Substitutions in a minibinder against a bacterial glyoxalase-family protein

The target was a bacterial glyoxalase/fosfomycin resistance/dioxygenase domain-containing protein.

Target sequence: MKINPYLIFNGDCKAAFTFYAQALQGKLEAMMSFGETPAAEHVPKEHHHLIIHTCLKVGDQMLMASDTTPDRPTPGMSGCSISLNVDSVAEADRVFNALAEGGKVEMPLEATFWAARFGMLVDKFGVAWMVNCEKDQ

Starting minibinder sequence: GESEEERRRRERRMKRLVVAYIRRYIKKEKKKAKDKKELKRSFILALAAGLAFLSQNGFDPKAYDFSDELSDVLD

Predicted structure:
Amino acid sequence: MKINPYLIFNGDCKAAFTFYAQALQGKLEAMMSFGETPAAEHVPKEHHHLIIHTCLKVGDQMLMASDTTPDRPTPGMSGCSISLNVDSVAEADRVFNALAEGGKVEMPLEATFWAARFGMLVDKFGVAWMVNCEKDQ
Amino acid sequence: GESEEERRRRERRMKRLVVAYIRRYIKKEKKKAKDKKELKRSFILALAAGLAFLSQNGFDPKAYDFSDELSDVLD
């Protein structure tokens, strides 16, 4: 079984997933606008640049996203967080700092009784993240 | 895995399956939808679902051109 998060943005999808590709050191496998699909005939020209589908591969895992159309805005990301479990303190420090750029740290990335590093943030696109690095034991 | 020819056959089959799904879904939505705006949204959702299915199964959704097969779907 695999679980693949699918995120919905209000026009920020391309910028967000370009940012996540950098921060997570992943590969954008697809980034398709409405204008380059048959949806173009049903969407005003000013919205053809919005993203109907993007897919970011991180290792053997995958994140996906779309923009909603402006006539159907999403209320934004709430009540959900993406938890990253990383293999080293160095990677935890790197990825947390990368995702937090321009965003808000909710809980600083620090050692806890259960983790060598744990922290919580909301990124500059409003997506909430947790970063966790287990202790070696 | 697959040889290149086997992969191309699978890609052609996937294209046919995605088109059939979208057309069937829209046919059902036409019976329910009260206005054209809702039907257009249903098409966008179905198309996005088809592209996501291709991504999840290791295909490149951008390599698929659905324009001819779906140009009349909302007619």

All structures and outcomes were computed rather than measured, with each change judged by how a model rated the predicted interface.

The first mutant put phenylalanine in place of Arg41 and glutamate in place of Gln56, both in the binder's second helix. The starting design had no reliable placement on the target, so neither old residue had assignable contacts. The model's best guess was that the pair strengthened binding, and the mutant became the baseline. Phe41 lay against target Arg72 and Glu56 against target Met64. An aromatic ring can pair favorably with arginine, but the substitutions were not tested apart.

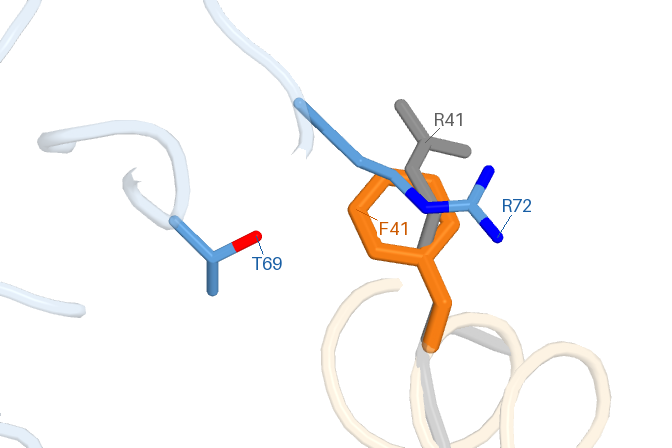
Phenylalanine (orange) in place of binder Arg41 (gray), with target Thr69 and Arg72 (blue). Dashes in these pictures mark polar contacts in a single prediction; a bond that most other predictions lack is treated as absent in the text.

In the same helix, tyrosine was tried in place of Lys40, which rested on target His42, and leucine in place of Ser55, which hydrogen-bonded to target His53 and touched Cys55. For this pair, the model expected binding to fall steeply, and the baseline stood. The binder could no longer be placed with confidence. Leucine cannot make serine's hydrogen bond, a plausible cause, although the tyrosine may have contributed.

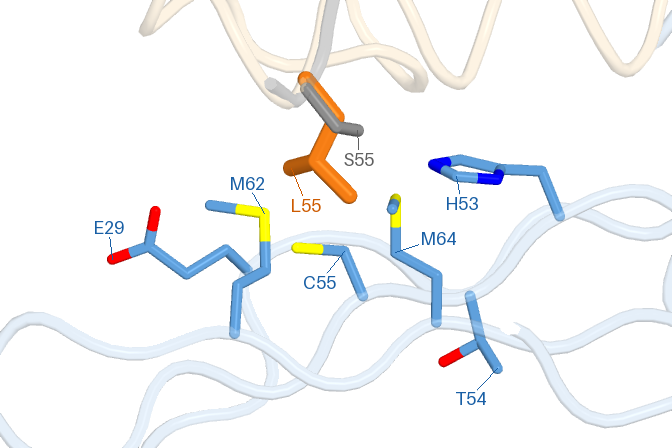
Leucine in place of binder Ser55, overlaid on the baseline pose, with target His53, Cys55 and Met64.

In the third helix, tyrosine went in place of Phe66, which lay against target Pro38. The short version was likely little change in binding, and the substitution was not kept. Tyrosine still met Pro38, suggesting that either ring served. Elsewhere, binder Glu56 gained a hydrogen bond to target Asn4 and binder Pro61 reached target Met32, without evident benefit.

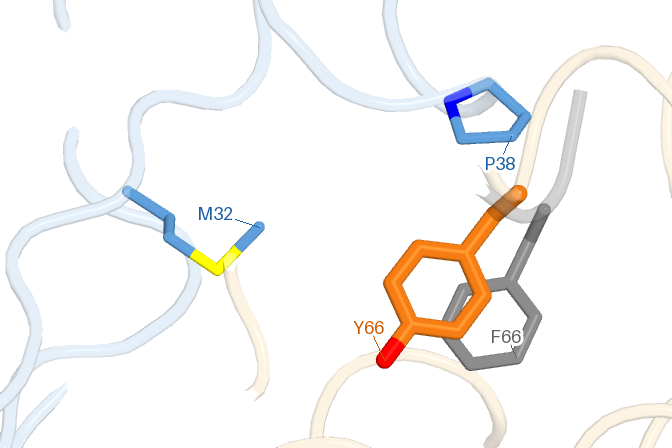
Tyrosine in place of binder Phe66, with target Met32 and Pro38.

Back in the second helix, tryptophan in place of Ala52 was combined with valine in place of Ser55. The alanine had grazed target Tyr6, His53 and Met64, while the serine bonded to His53 and touched Cys55. Given these substitutions, the model expected diminished binding, and both were dropped. No dependable pose emerged. Tryptophan may have been too large to fit against the target's strands, and valine lacked the hydrogen-bonding hydroxyl; either could have been responsible.

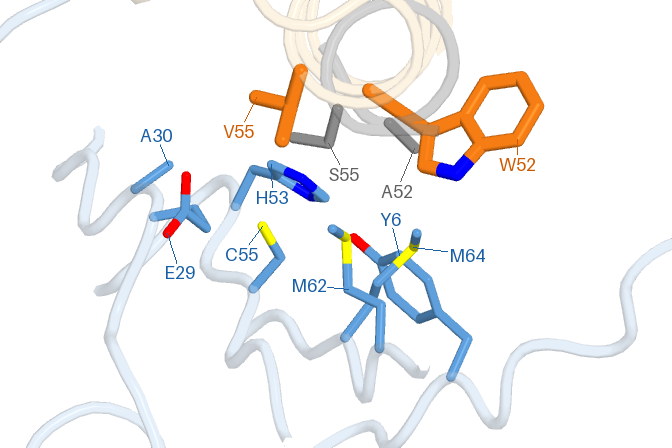
Tryptophan in place of binder Ala52 and valine in place of Ser55, with target Tyr6, His53, Cys55 and Met64.

Arginine was put in place of Lys62, a binder loop residue that touched target Met32 and formed a salt bridge with Glu36. As a result, predicted affinity roughly held, and lysine was retained. Arginine kept the Met32 contact but not the salt bridge, which therefore seemed dispensable. Binder Pro61 also met Met32, while binder Phe66 left target Pro38.

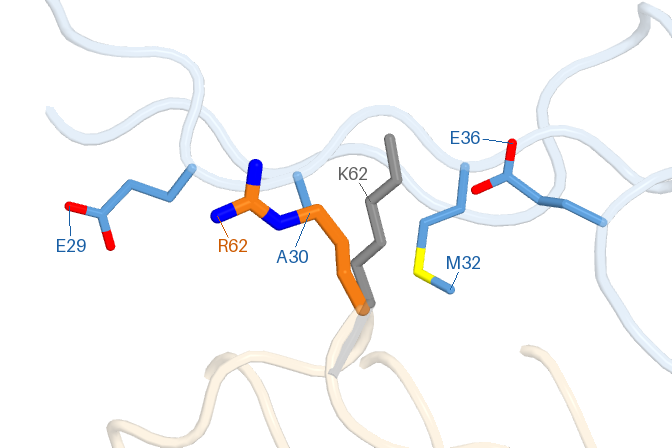
Arginine in place of binder Lys62, with target Met32 and Glu36.

The next mutant had glutamate in place of Lys40 and phenylalanine in place of Leu51, both in the second helix. The lysine had leaned on target His42, the leucine on target Met32 and His53. The model's guess was that these strengthened binding, and both entered the baseline. Glu40 added a hydrogen bond to His42, while Phe51 kept leucine's partners and reached target Thr37 and Ile52. Binder Leu47 settled on target Pro38 and Ala39 as binder Phe66 withdrew, and binder Pro61 met Met32. Broader packing and the new bond were both plausible contributors.

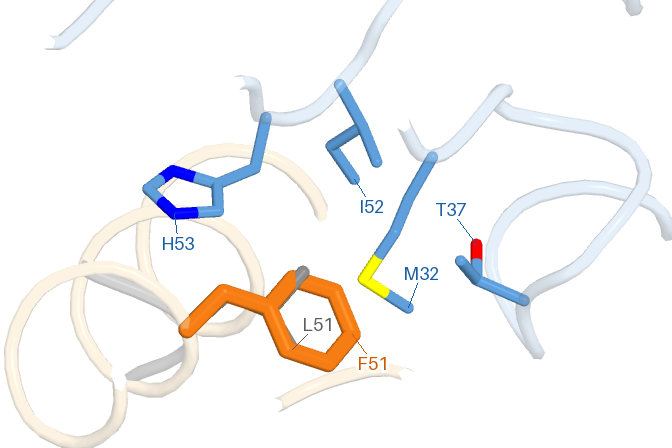
Phenylalanine in place of binder Leu51, with target Met32, Thr37, Ile52 and His53.

Lysine was then put in place of both Arg23, in the first helix, and Ser71, in the third. The arginine had no persistent partner on the target, and the serine only brushed target Glu41. For this pair, the model expected binding to hold about level, and neither was adopted. The lysines engaged the target no more than their predecessors had, probably because both lay outside the main interface.

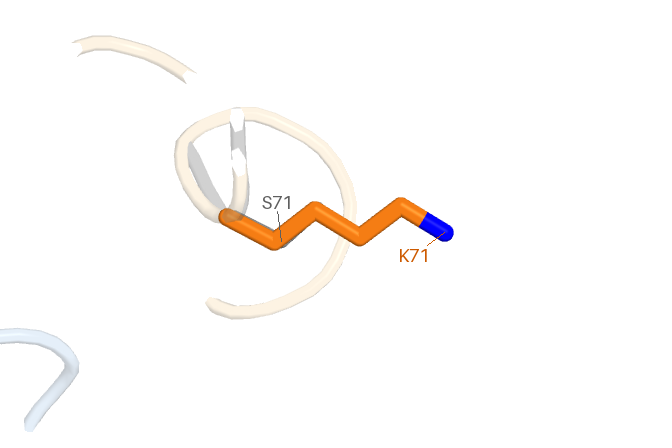
Lysine in place of binder Ser71, with no target residue near enough to show.

Methionine was tried in place of binder Phe51, whose ring lay among target Met32, Thr37, Ile52 and His53. In short, binding was likely worse, and phenylalanine stayed. Methionine reached the same residues, although target Pro38 exchanged binder Leu47 for Phe66. A slender, flexible chain presumably filled this site less well than a broad, rigid ring.

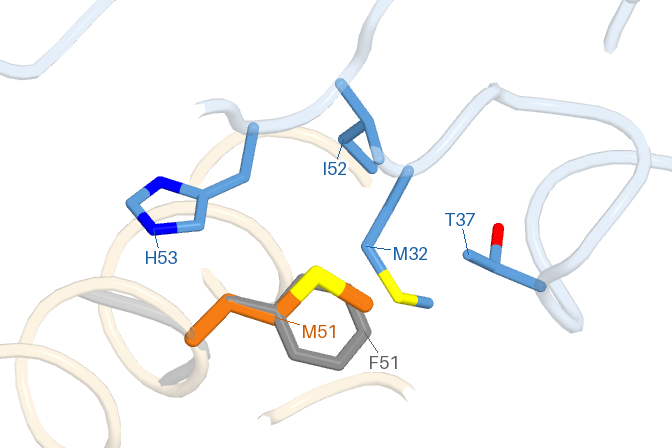
Methionine in place of binder Phe51, with target Met32, Thr37, Ile52 and His53.

Another second-helix mutant carried alanine in place of Phe41, which lay on target Arg72, and leucine in place of Ala48, which lightly touched target Tyr6, Ile52, His53 and Ser66. Given the pair, the model expected diminished binding, so the baseline remained. Ala41 scarcely reached Arg72, and Leu48 pressed on Tyr6. Binder Phe66 and Leu70 met target Pro38, while binder Pro61 left target Ala30. Losing the ring or adding bulk at position 48 may have shifted the binder unfavorably.

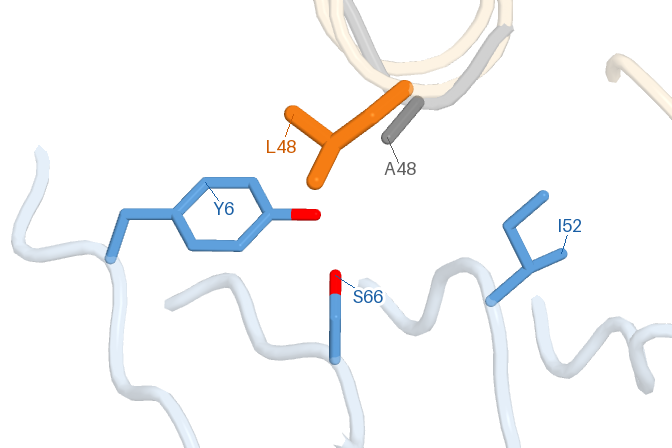
Leucine in place of binder Ala48, with target Tyr6, Ile52 and Ser66.

Three substitutions came together: aspartate in place of Glu38 and glutamine in place of Ser55 in the second helix, and valine in place of Leu74 in the binder's tail. Glu38 had skimmed target Arg72, Ser55 had engaged target His53 and Cys55, and Leu74 had touched target His42. As a result of the three, predicted affinity increased, and all were carried forward.

Asp38 formed a salt bridge with Arg72, and Val74 stayed on His42. Gln55 preserved the hydrogen bond to His53 while lying against that residue, Cys55 and target Met64. Binder Ala52 also met Met64, and binder Pro61 moved from target Ala30 and Met32 to His53. Unlike leucine or valine at position 55, glutamine offered more packing while retaining a polar group, though its share of the gain was not isolated.

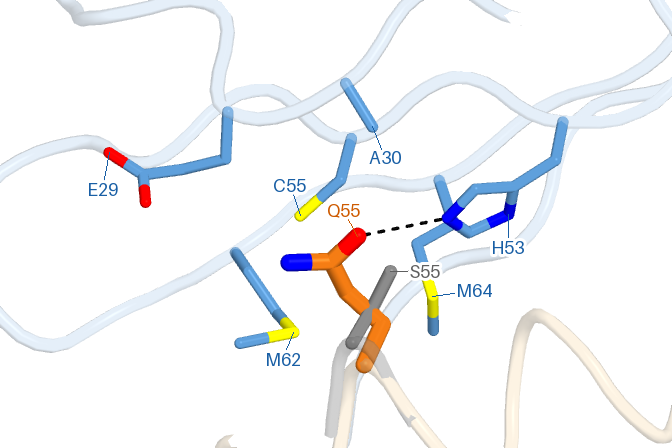
Glutamine in place of binder Ser55, with target His53, Cys55 and Met64.

In the binder's loop, phenylalanine went in place of Lys62, which now rested only on target Met32. The model's guess was that this weakened binding, and it was discarded. The ring touched target Met31, Met32 and Glu36, and binder Pro61 regained Met32, but binder Ala52 lost target Met64. Since arginine had been tolerated earlier, the position may have preferred a flexible, positive side chain near acidic Glu36.

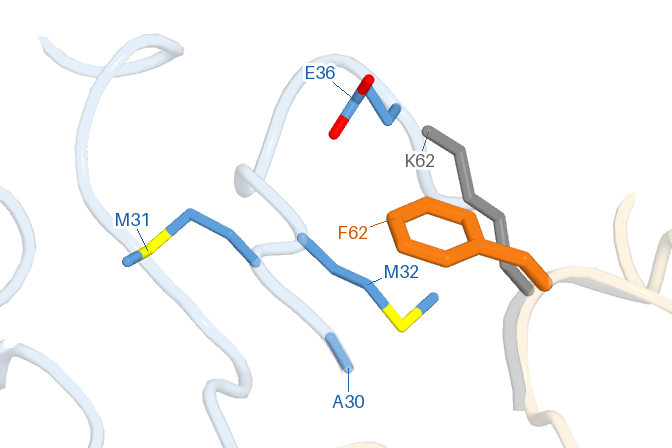
Phenylalanine in place of binder Lys62, with target Met31, Met32 and Glu36.

Methionine in place of binder Phe51 was tested again on the newer baseline, where the ring still met target Met32, Thr37, Ile52 and His53. For this substitution, the model expected binding to fall, and Phe51 was kept. Methionine missed Ile52, binder Leu47 lost target Pro38, and binder Gln55 lost target Met64. The ring thus appeared to support its neighbors' packing as well as its own.

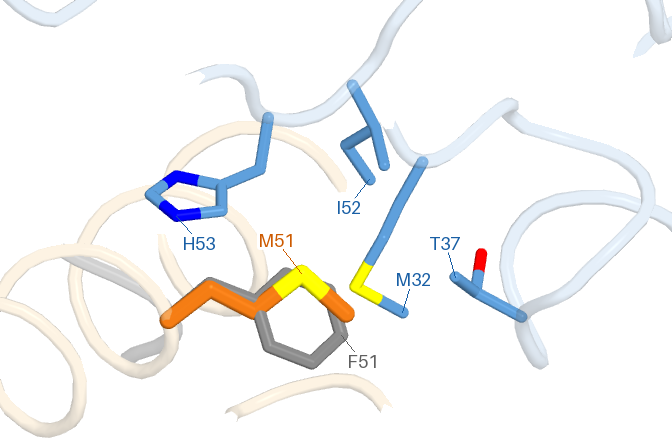
Methionine in place of binder Phe51, beside target Met32, Thr37, Ile52 and His53.

Near the start of the second helix, histidine in place of Lys37 accompanied alanine in place of Asp38. The lysine had glanced off target Asp71 and Arg72, and the aspartate had formed a salt bridge with Arg72. The short version was likely much worse binding, and neither was retained. Both new residues only grazed Arg72. Farther away, binder Ala52 left target Met64, binder Pro61 slipped from target His53 to Met32, and binder Phe66 returned to target Pro38. Lost charge pairing with the target's loop was a likely cause, though the two effects could not be separated.

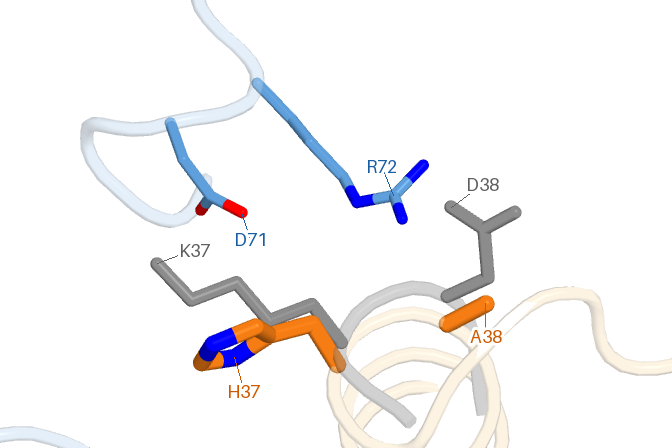
Histidine in place of binder Lys37 and alanine in place of Asp38, with target Asp71 and Arg72.

Lysine in place of binder Ser71, which brushed target Glu41 from the third helix, was next tried alone. Given this substitution, the model expected essentially unaltered binding, and serine stayed. Lysine found no lasting contact, so an opposite charge nearby was apparently not enough to create a salt bridge.

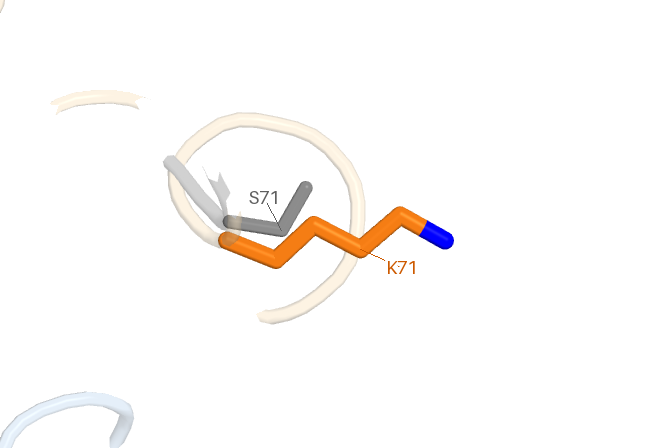
Lysine in place of binder Ser71, with no target residue within drawing range.

Proline was put in place of Glu56, which lay against target Met64 late in the second helix. As a result, predicted affinity decreased sharply, and the baseline was unchanged. The model found no convincing placement for the binder. Proline lacks a backbone amide hydrogen and may have distorted the helix beside binder Gln55.

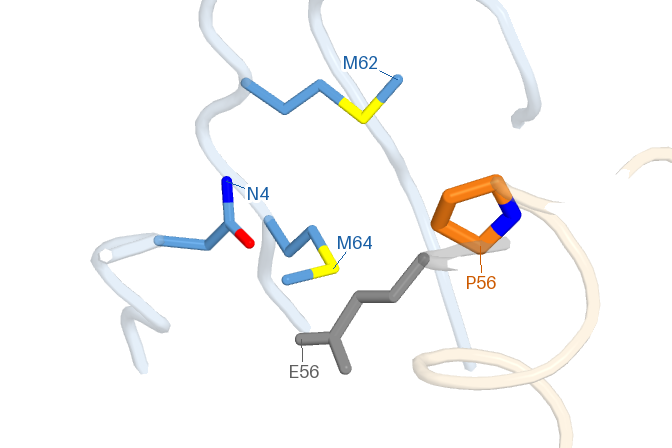
Proline in place of binder Glu56, with target Asn4, Met62 and Met64.

Arginine was tried in place of binder Phe51, the ring among target Met32, Thr37, Ile52 and His53. The model's guess was that this greatly weakened binding, and it was rejected. No trustworthy pose remained. Burying a charge in this largely nonpolar site was probably costly, consistent with the smaller penalty for uncharged methionine.

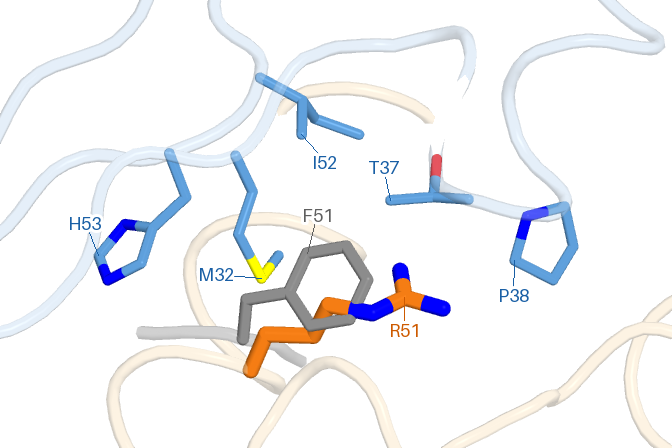
Arginine in place of binder Phe51, with target Met32, Thr37, Pro38, Ile52 and His53.

In the first helix, alanine went in place of Tyr21, which made no consistent contact with the target. For this substitution, the model expected binding to rise, and the mutant became the baseline. Alanine had no regular partner either, and the only contact change was that binder Ala52 left target Met64. The contacts did not explain the gain.

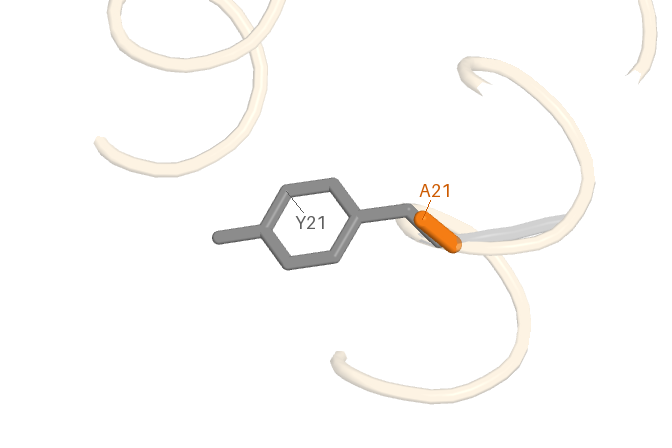
Alanine in place of binder Tyr21, with no target residue close enough to appear.

In the third helix, leucine was put in place of Ser67, which just reached target Pro38. In brief, binding was likely worse, and serine was retained. Leucine sat against Pro38, and binder Pro61 gained target Met32. These added contacts offered no clear reason for the decline.

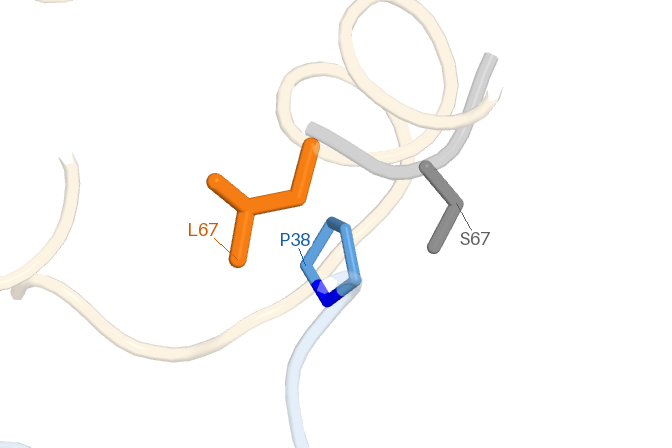
Leucine in place of binder Ser67, with target Pro38.

Arginine was put in place of Leu45, a second-helix residue without a stable target contact. Given this substitution, the model expected improved binding, and it joined the baseline. Arg45 hydrogen-bonded to target Ser66, and binder Ala52 again met target Met64. The long side chain probably helped by reaching a polar group that leucine could not use.

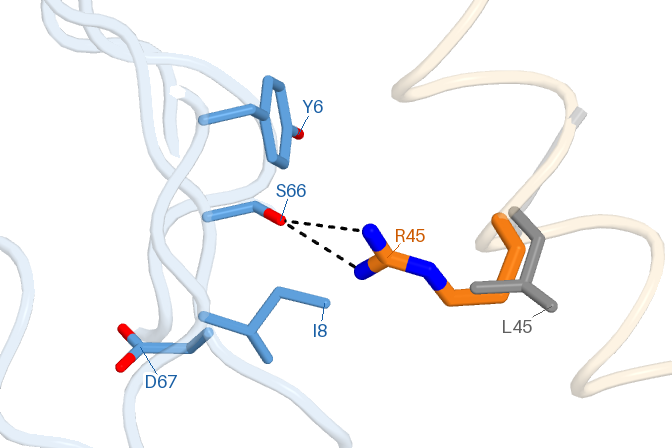
Arginine in place of binder Leu45, with target Tyr6, Ile8, Ser66 and Asp67.

That mutant was the best design overall, with a confidently modelled interface and far better predicted binding than the start. It carried Ala21, Asp38, Glu40, Phe41, Arg45, Phe51, Gln55, Glu56 and Val74 as its substitutions.

Final sequence: GESEEERRRRERRMKRLVVAAIRRYIKKEKKKAKDKKDLEFSFIRALAAGFAFLQENGFDPKAYDFSDELSDVVD

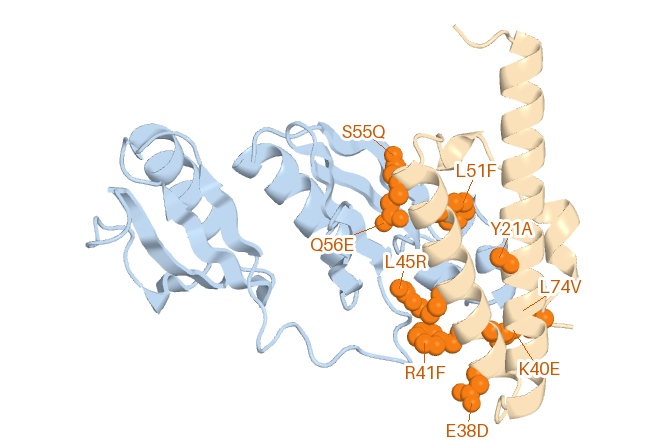
The final complex, with the target in pale blue, the binder in pale orange and the side chains that differ from the start as orange spheres.

The predictions favored an interface carried by the binder's second helix. At its center they preferred an aromatic ring at position 51, against target Met32, Thr37, Ile52 and His53. Nonpolar Phe43, Ile44 and Leu47 of the binder covered the neighboring surface around target Phe34, Pro38 and Ala39. Alanine remained at positions 48 and 52, facing the target's strands. Position 55 seemed to need a hydrogen-bonding partner for target His53, a role that glutamine filled while joining binder Glu56 against target Met64.

Toward the helix's other end, the favored design paired Lys37 and Asp38 with target Asp71 and Arg72, laid Phe41 against that arginine, and made hydrogen bonds from Glu40 to target His42 and from Arg45 to target Ser66. Binder Pro61, Lys62 and Val74 supplied peripheral contacts, and alanine was preferred at position 21 for no evident reason.

The predictions argued against methionine and especially arginine at binder position 51, proline at 56, phenylalanine at 62 and leucine at 67. On the weaker evidence of combined substitutions, they also disfavored removing the charges at 37 and 38 or the ring at 41, enlarging 48 or 52, and making 55 purely hydrophobic. Extra nonpolar contact at the rim brought no predicted advantage; the model favored a well-filled nonpolar center flanked by matched charges and hydrogen bonds.